# Substitutions in a minibinder against a hemerythrin-like protein

The target is a hemerythrin-like domain-containing protein from Cutaneotrichosporon.

Target sequence: MTTIPKSAAASAAAAARLEHQWLAPSRGMAAFHASFKHAFETNYALADGSFHMHGMTLPAFLQRARGVARSLDAHHRIEEAHIFPYLHKHPSFRPSSDHVQSHRIIHDGLERYNAYLDKASRDPASYNAREFRAVMDSFRKPLYDHLDQEVRDLEPESLRAAGVTLDEVRMLPF

Starting binder sequence: MSEEEEKEKNYKIAKQLFQSFGMIIDILKDLKKTGEFDPVEIMFLASYFRRFAERLRDFYEDLAELAR

The two are predicted to dock like this:
């Protein structure tokens, strides 16, 4: 029943579980971000009219494209309200001003994105793939850089360097 | 590790599990406020429930180890 001294196999299993727990925040965040990147790139690829080959009308494509902006806004709202305040108990965890600046740049880009979608919805004949892609290109790099930096900030080495404990890691919803 | 220390560790994990669940509930409330559940928001929901299930499994594994 109970092992009084731990075997080498049990010690290895315990170490593997700890490593898995330390990796959960960065892996969970990376999975969310891969989903956002995929959706953004899919809309970019379909913008040339190939959405018709997937059974979408232009209005349906434009509605799908709005979903990316809503989802990114919701993601950033959740981070600012529920995730990062918990981690900002550690002053050396990446400064909140860096996150806010990145979120603002991305939000401004998403406003241009939504404004273009609104224009195309009101006047479908005005839809132009080159124009829509130019809007996406105008903030794609800061978006991707920000998404990648958040994953790095949650990696075990970064969390430990900031003084985040395993107990705190276990509380996170990743 | 003493048996007493292991029990304390398991109680901490249980508290963390309930705190995580509380955070998931708060996130769900925020998502519900928008009234929009597009496919990506549904993926958020599913991911938080999957994480909770993994934490619940970790909790039971820790309790089973203590009982052995």
């Amino acid at each position: 029943m109970t092992t009084i001294p731990k075997s080498a196999a049990a010690s290895a299993a315990a170490a593997a579980r700890l490593e898995h727990q330390w990796l959960a925040p960065s892996r969970g965040m990376a999975a969310f971000h891969a989903s956002f990147k995929h959706a953004f790139e899919t809309n970019y690829a379909l913008a040339d009219g190939s959405f018709h080959m997937h059974g979408m009308t232009l209005p349906a494509f434009l509605q799908r494209a709005r979903g990316v902006a809503r989802s990114l806004d919701a993601h950033h709202r959740i981070e600012e309200a529920h995730i990062f305040p918990y981690l900002h108990k550690h002053p050396s965890f990446r400064p909140s001003s860096d996150h806010v600046q990145s979120h603002r740049i991305i939000h401004d880009g998403l406003e241009r994105y939504n404004a273009y979608l609104d224009k195309a919805s009101r006047d479908p004949a005005s839809y132009n793939a080159r124009e829509f892609r130019a809007v996406m290109d105008s903030f794609r790099k800061p978006l991707y850089d920000h998404l990648d930096q958040e994953v790095r900030d949650l990696e075990p080495e970064s969390l430990r360097a900031a003084g985040v404990t395993l107990d705190e890691v276990r509380m996170l919803p990743f | 590790m003493s048996e007493e220390e292991e029990k304390e560790k398991n109680y901490k994990i249980a508290k963390q599990l309930f705190q995580s669940f509380g955070m998931i509930i708060d996130i769900l409330k925020d998502l519900k406020k928008t009234g929009e559940f597009d496919p990506v928001e549904i993926m958020f929901l599913a991911s938080y429930f999957r994480r909770f299930a993994e934490r619940l499994r970790d909790f039971y594994e820790d309790l089973a180890e203590l009982a052995r």

Every structure and binding effect described here is computed rather than measured.

## F44Y and R55T

Both substitutions lie in the binder's second helix. The starting design cannot be placed reliably on the target, so its contacts are unknown. Per the model, the pair probably enhances recognition, and this mutant becomes the baseline.

Binder Y44 nestles among target F32, H75, I78, I83, P173 and F174 and hydrogen-bonds to H75, while binder T55 makes no lasting contact. Tyrosine plausibly suits this largely nonpolar pocket by adding a hydroxyl to the ring, although neither substitution is tested alone.

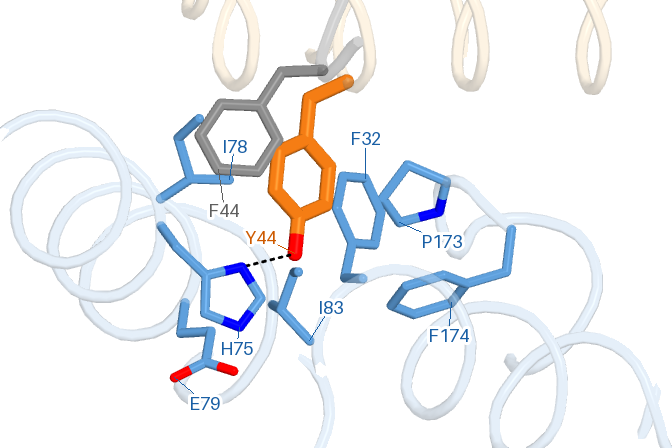
F44Y near target F32, H75 and I78, with the old binder overlaid on the new pose (old side chain gray, new orange, target residues blue). The close-ups each come from a single predicted structure, whose polar contacts are dashed; the text goes by what most predictions agree on, which may be fewer bonds.

## D26N

D26, in the binder's first helix, rests against target H82. The predicted binding verdict on D26N is favorable, and it joins the baseline.

Asparagine only grazes that histidine, so contacts do not explain the gain. Removing a negative charge may help.

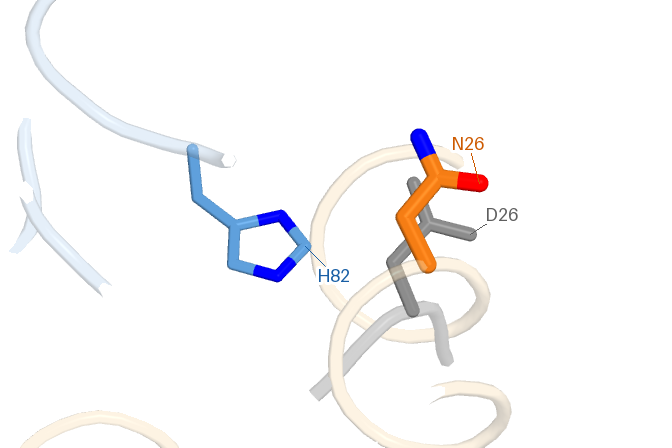
D26N beside target H82.

## Y48M

Y48, in the binder's second helix, lies against target P173. With Y48M, predicted binding goes down, and the baseline stands.

The mutant has no dependable placement. Aromatic rings stack well on proline, and flexible methionine probably cannot supply the same flat surface.

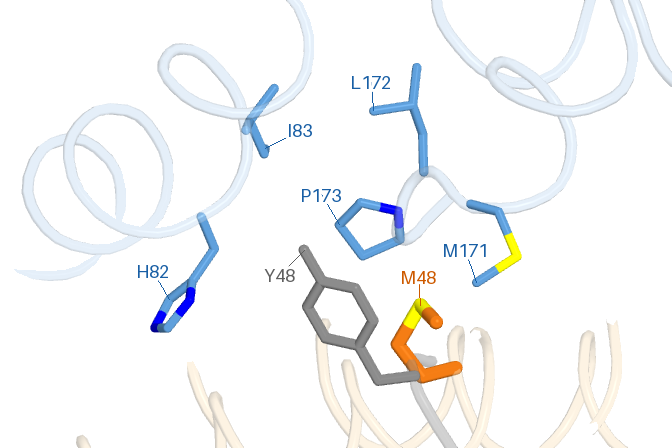
Y48M with target M171, L172 and P173.

## Y44L and R50P

Binder Y44 fills the pocket around target H75, while R50, in the same binder helix, hydrogen-bonds to the backbone of target F174. Carrying both substitutions, the modelled complex appears far less stable than the baseline, which is retained.

No clear binding arrangement emerges. Either change could be responsible: leucine lacks tyrosine's ring and hydroxyl, and proline tends to disrupt helices.

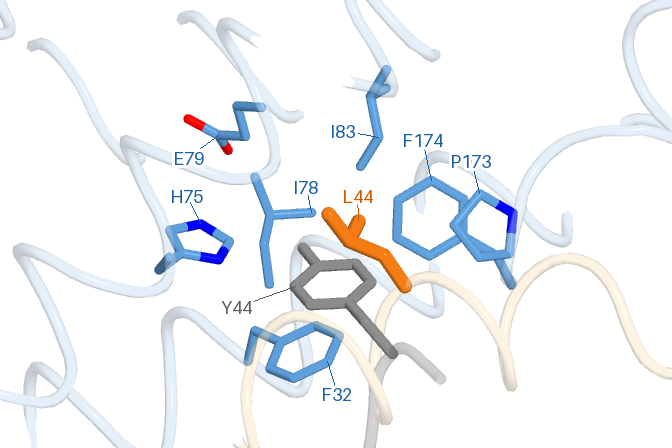
Y44L overlaid on the earlier design's pose, near target F32, H75 and I78.

## V40P and Y44L

V40, near the start of the binder's second helix, touches target F36, S71, A74 and H75, next to the pocket holding binder Y44. Per the model, this pair probably impairs recognition severely, and it is dropped.

The binder's position becomes uncertain. A second large loss involving Y44L suggests that the tyrosine matters, though proline may also disturb the neighboring packing.

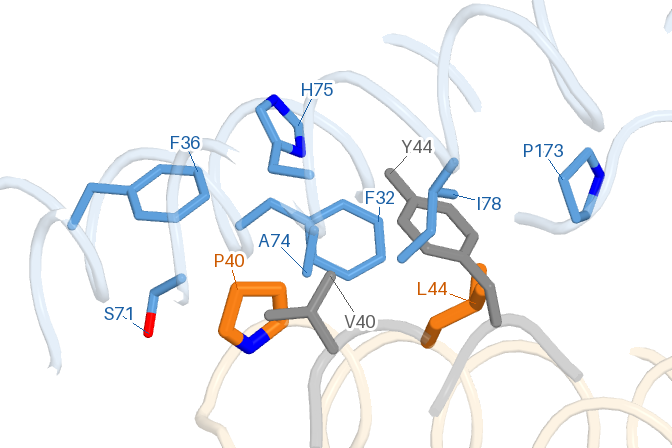
Y44L and V40P with target F32, F36, S71 and H75.

## Q16A and V40T

Q16, in the binder's first helix, hydrogen-bonds to target D167, and binder V40 sits against the patch around target F36. The computed verdict is unfavorable, so the baseline is unchanged.

Binder A16 merely brushes target M171, while binder T40 contacts target F32, F36, S71 and H75. The cost may come from the missing hydrogen bond, from placing a hydroxyl beside nonpolar rings, or from both.

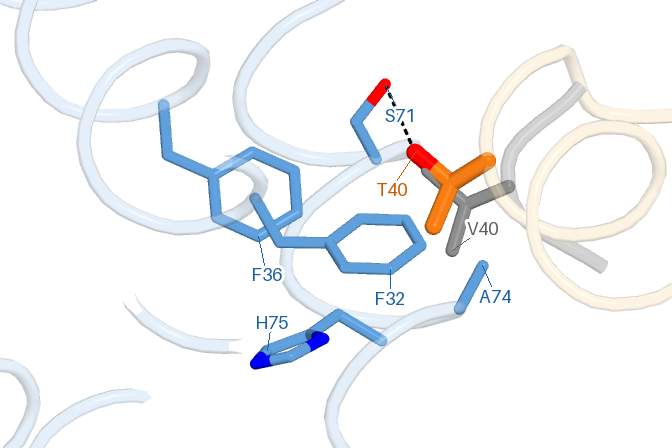
V40T among target F32, F36, S71 and H75.

## R50P

This substitution replaces the binder arginine that bonds to the backbone of target F174. Predicted binding falls sharply, and the baseline keeps arginine.

The mutant cannot be positioned with confidence. Proline cannot donate that hydrogen bond and probably distorts the helix carrying binder Y44 and Y48. Since R50P alone produces a large loss, its earlier pairing with Y44L says little about leucine.

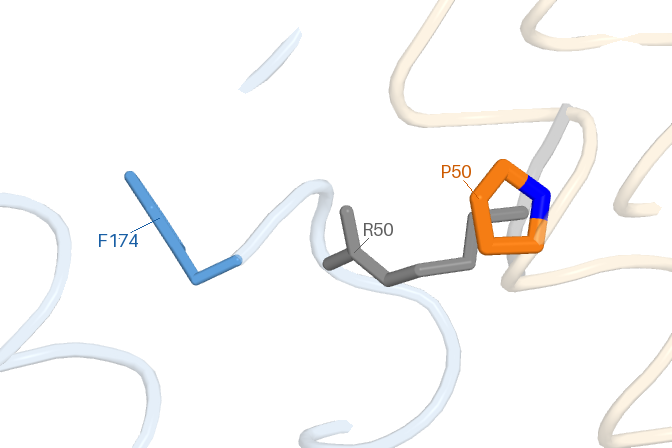
R50P overlaid on the earlier design's pose, beside target F174.

## I13R and I24V

Neither isoleucine, both in the binder's first helix, touches the target consistently. Carrying the pair, the modelled complex appears far more stable than the baseline, and both substitutions are carried forward.

Binder V24 still makes no steady contact, and binder R13 lies near the like charge of target R170, so direct contacts do not explain the gain. Elsewhere, binder Q16 now meets target M171 and binder R51 hydrogen-bonds to the backbone of target L172, while binder V40 leaves target A74. The binder may have settled more snugly against the target's C-terminal segment.

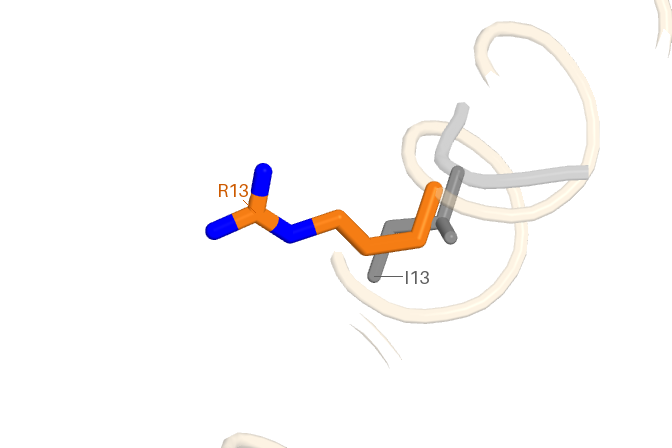
I13R, with no target residue near enough to be drawn.

## Q19Y and Y44I

Q19, in the binder's first helix, skims target M171, and binder Y44 occupies its pocket. Per the model, these substitutions probably impair recognition greatly, and neither is kept.

No reliable complex results. Isoleucine, like leucine, may be unable to match tyrosine's reach and hydrogen bond, although the added bulk at binder position 19 could contribute.

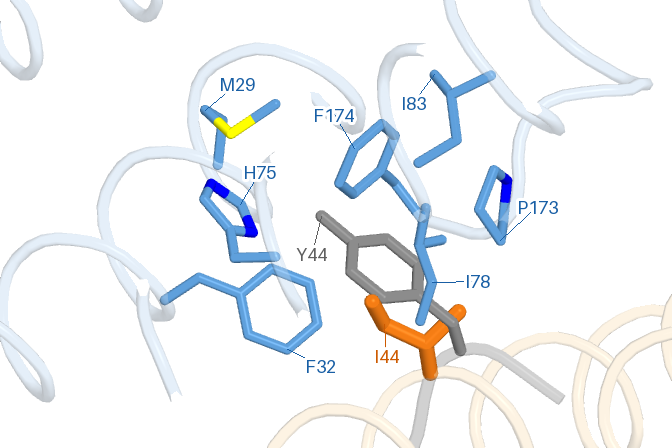
Y44I with target F32, H75, I78 and I83.

## V40T and Y44V

Binder V40 touches target F36, S71 and H75, sharing that histidine with binder Y44. The predicted verdict is strongly unfavorable, and the baseline stands.

The new contacts cannot be assigned. Valine probably leaves much of the tyrosine's pocket empty. The earlier V40T mutant kept a defined placement, which casts more suspicion on Y44V without isolating it.

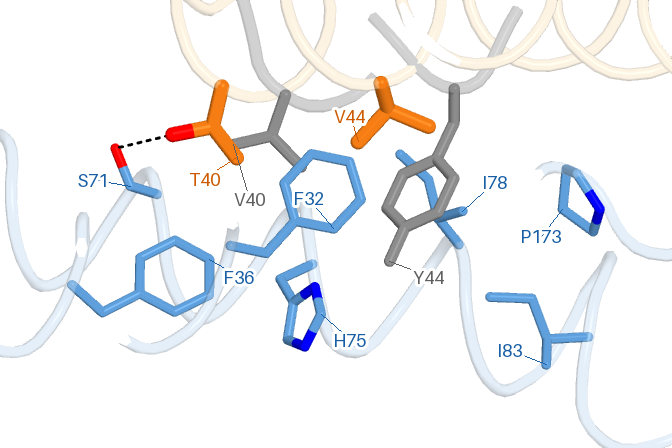
Y44V and V40T near target F32, F36, H75 and I78.

## Q16F and R51K

Binder Q16 bonds to target D167 and touches target M171. R51, in the binder's second helix, leans on target R170 and hydrogen-bonds to the target backbone at R170 and L172. With both replaced, computed binding drops steeply, and the mutant is set aside.

Binder F16 lies against target D167, R170 and M171, and binder K51 against target R170, but the hydrogen bonds are gone. Binder K12 also loses its salt bridge to target D167. Packing apparently cannot repay these polar losses.

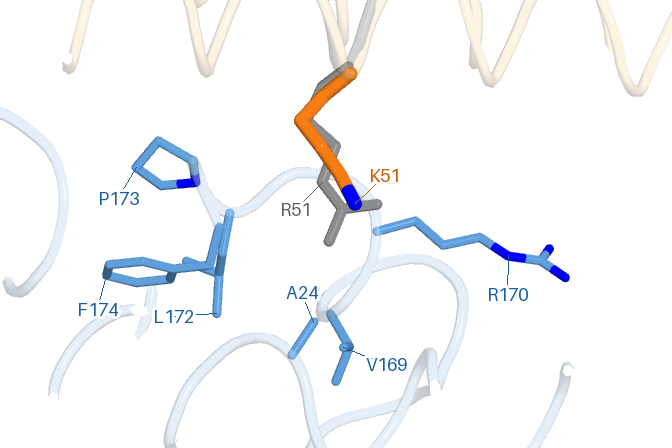
R51K near target R170 and L172.

## S20N, M23R, Y44I and Y48E

In the binder's first helix, S20 touches target M171, and M23 touches target Y86 and M171. Binder Y44 fills its pocket, and binder Y48 covers target P173. Carrying all four substitutions, the predicted complex appears far less stable than the baseline, so none is adopted.

The binder finds no convincing position. Putting charges on largely nonpolar surfaces while removing both rings is a likely cause, but the effects cannot be separated.

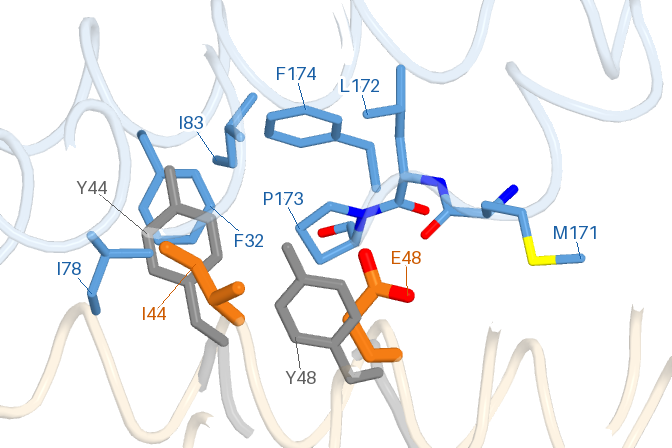
Y44I and Y48E overlaid on the earlier design's pose, near target F32, I78 and P173.

## E41D and Y48D

E41, in the binder's second helix, touches target A74 and I78 and forms a salt bridge with target R77. Binder Y48 rests on target P173. Per the model, the two aspartates probably impair recognition severely, and the baseline is retained.

The binder shifts. Its D41 loses the salt bridge and scarcely reaches target I78, though its D48 still meets the proline. Binder S20 and M23 lose their former partners, while binder M23, N26 and V40 gain contacts with target P173, H82 and A74, respectively. Aspartate may be too short and polar to preserve the original packing.

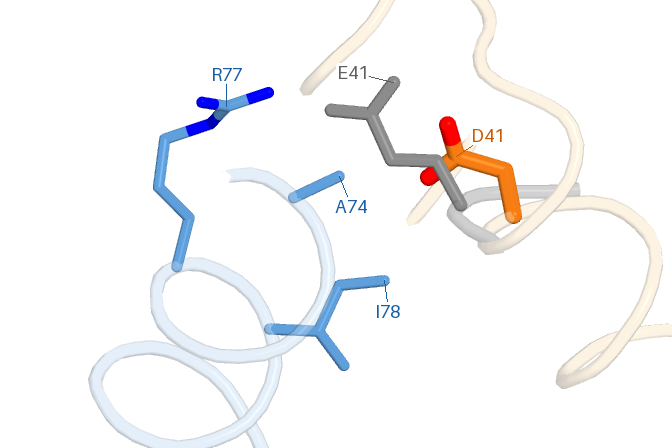
E41D with target A74, R77 and I78.

## D30H, D38Y, R50I and R51F

D30, in the binder's first helix, hydrogen-bonds to target H82. D38, in the binder's loop, touches target R70, S71 and A74 and bonds to the serine. Binder R50 and R51 bond to the target's C-terminal backbone. The computed verdict is strongly unfavorable, and all four substitutions are discarded.

No trustworthy arrangement remains. Replacing so many hydrogen-bonding residues together may remove interactions that orient the binder.

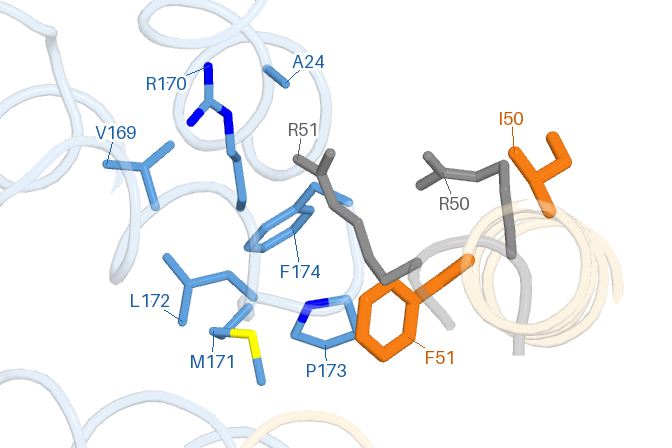
R51F and R50I near target R170, L172 and F174.

## D38L, S47G, R51K and Y60K

Binder D38 bonds to target S71. In the binder's second helix, S47 touches target P173, R51 bonds to the target backbone, and Y60 has no consistent partner. With these substitutions, predicted binding goes up, and the mutant becomes the baseline.

Binder L38 rests on target R70, binder K51 meets target L172, and binder G47 only brushes target P173. Binder V40 gains contact with target F32, while binder E41 loses its salt bridge. Better nonpolar packing may offset the lost polar bonds, but the contacts do not clearly explain the gain. R51K is tolerated here, which hints that Q16F drove their earlier joint loss.

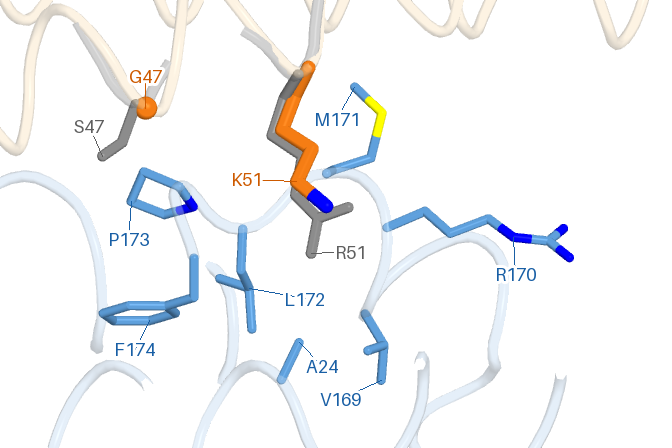
R51K and S47G near target R170, L172 and P173.

## The resulting design and the target's preferences

The best design carries I13R, I24V, D26N, D38L, F44Y, S47G, R51K, R55T and Y60K. It has a confidently modelled interface and is predicted to bind far better than the start.

Final binder sequence: MSEEEEKEKNYKRAKQLFQSFGMVINILKDLKKTGEFLPVEIMYLAGYFRKFAETLRDFKEDLAELAR

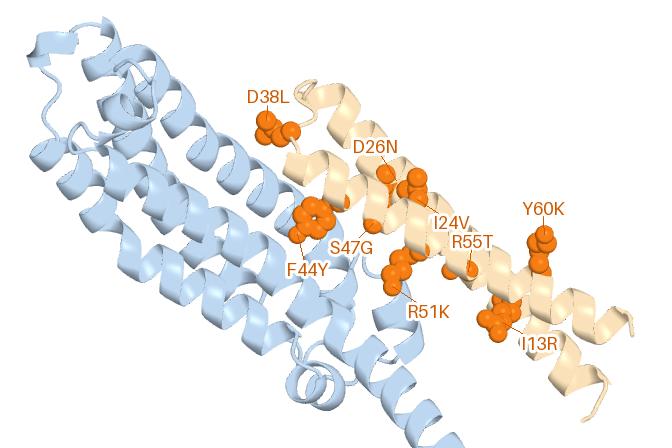
The whole final complex, with the target pale blue, the binder pale orange and side chains that differ from the start as orange spheres.

The predictions favor tyrosine at binder position 44, filling the target's nonpolar pocket and bonding to its H75, and an aromatic ring at binder position 48 against target P173. Around them, the binder's V40 and M43 supply nonpolar packing, and its long E41 reaches target A74 and I78. In the first helix, binder M23 covers target Y86 and M171, while polar Q16 and D30 bond to target D167 and H82, respectively. Binder positions 38 and 51 can give up their hydrogen bonds, at least in one combination.

The predictions disfavor proline at binder position 50 and methionine at 48, each tested alone. From combined substitutions only, they also argue against aliphatic residues at 44, acidic residues at 48, threonine or proline at 40, and nonpolar residues at 16.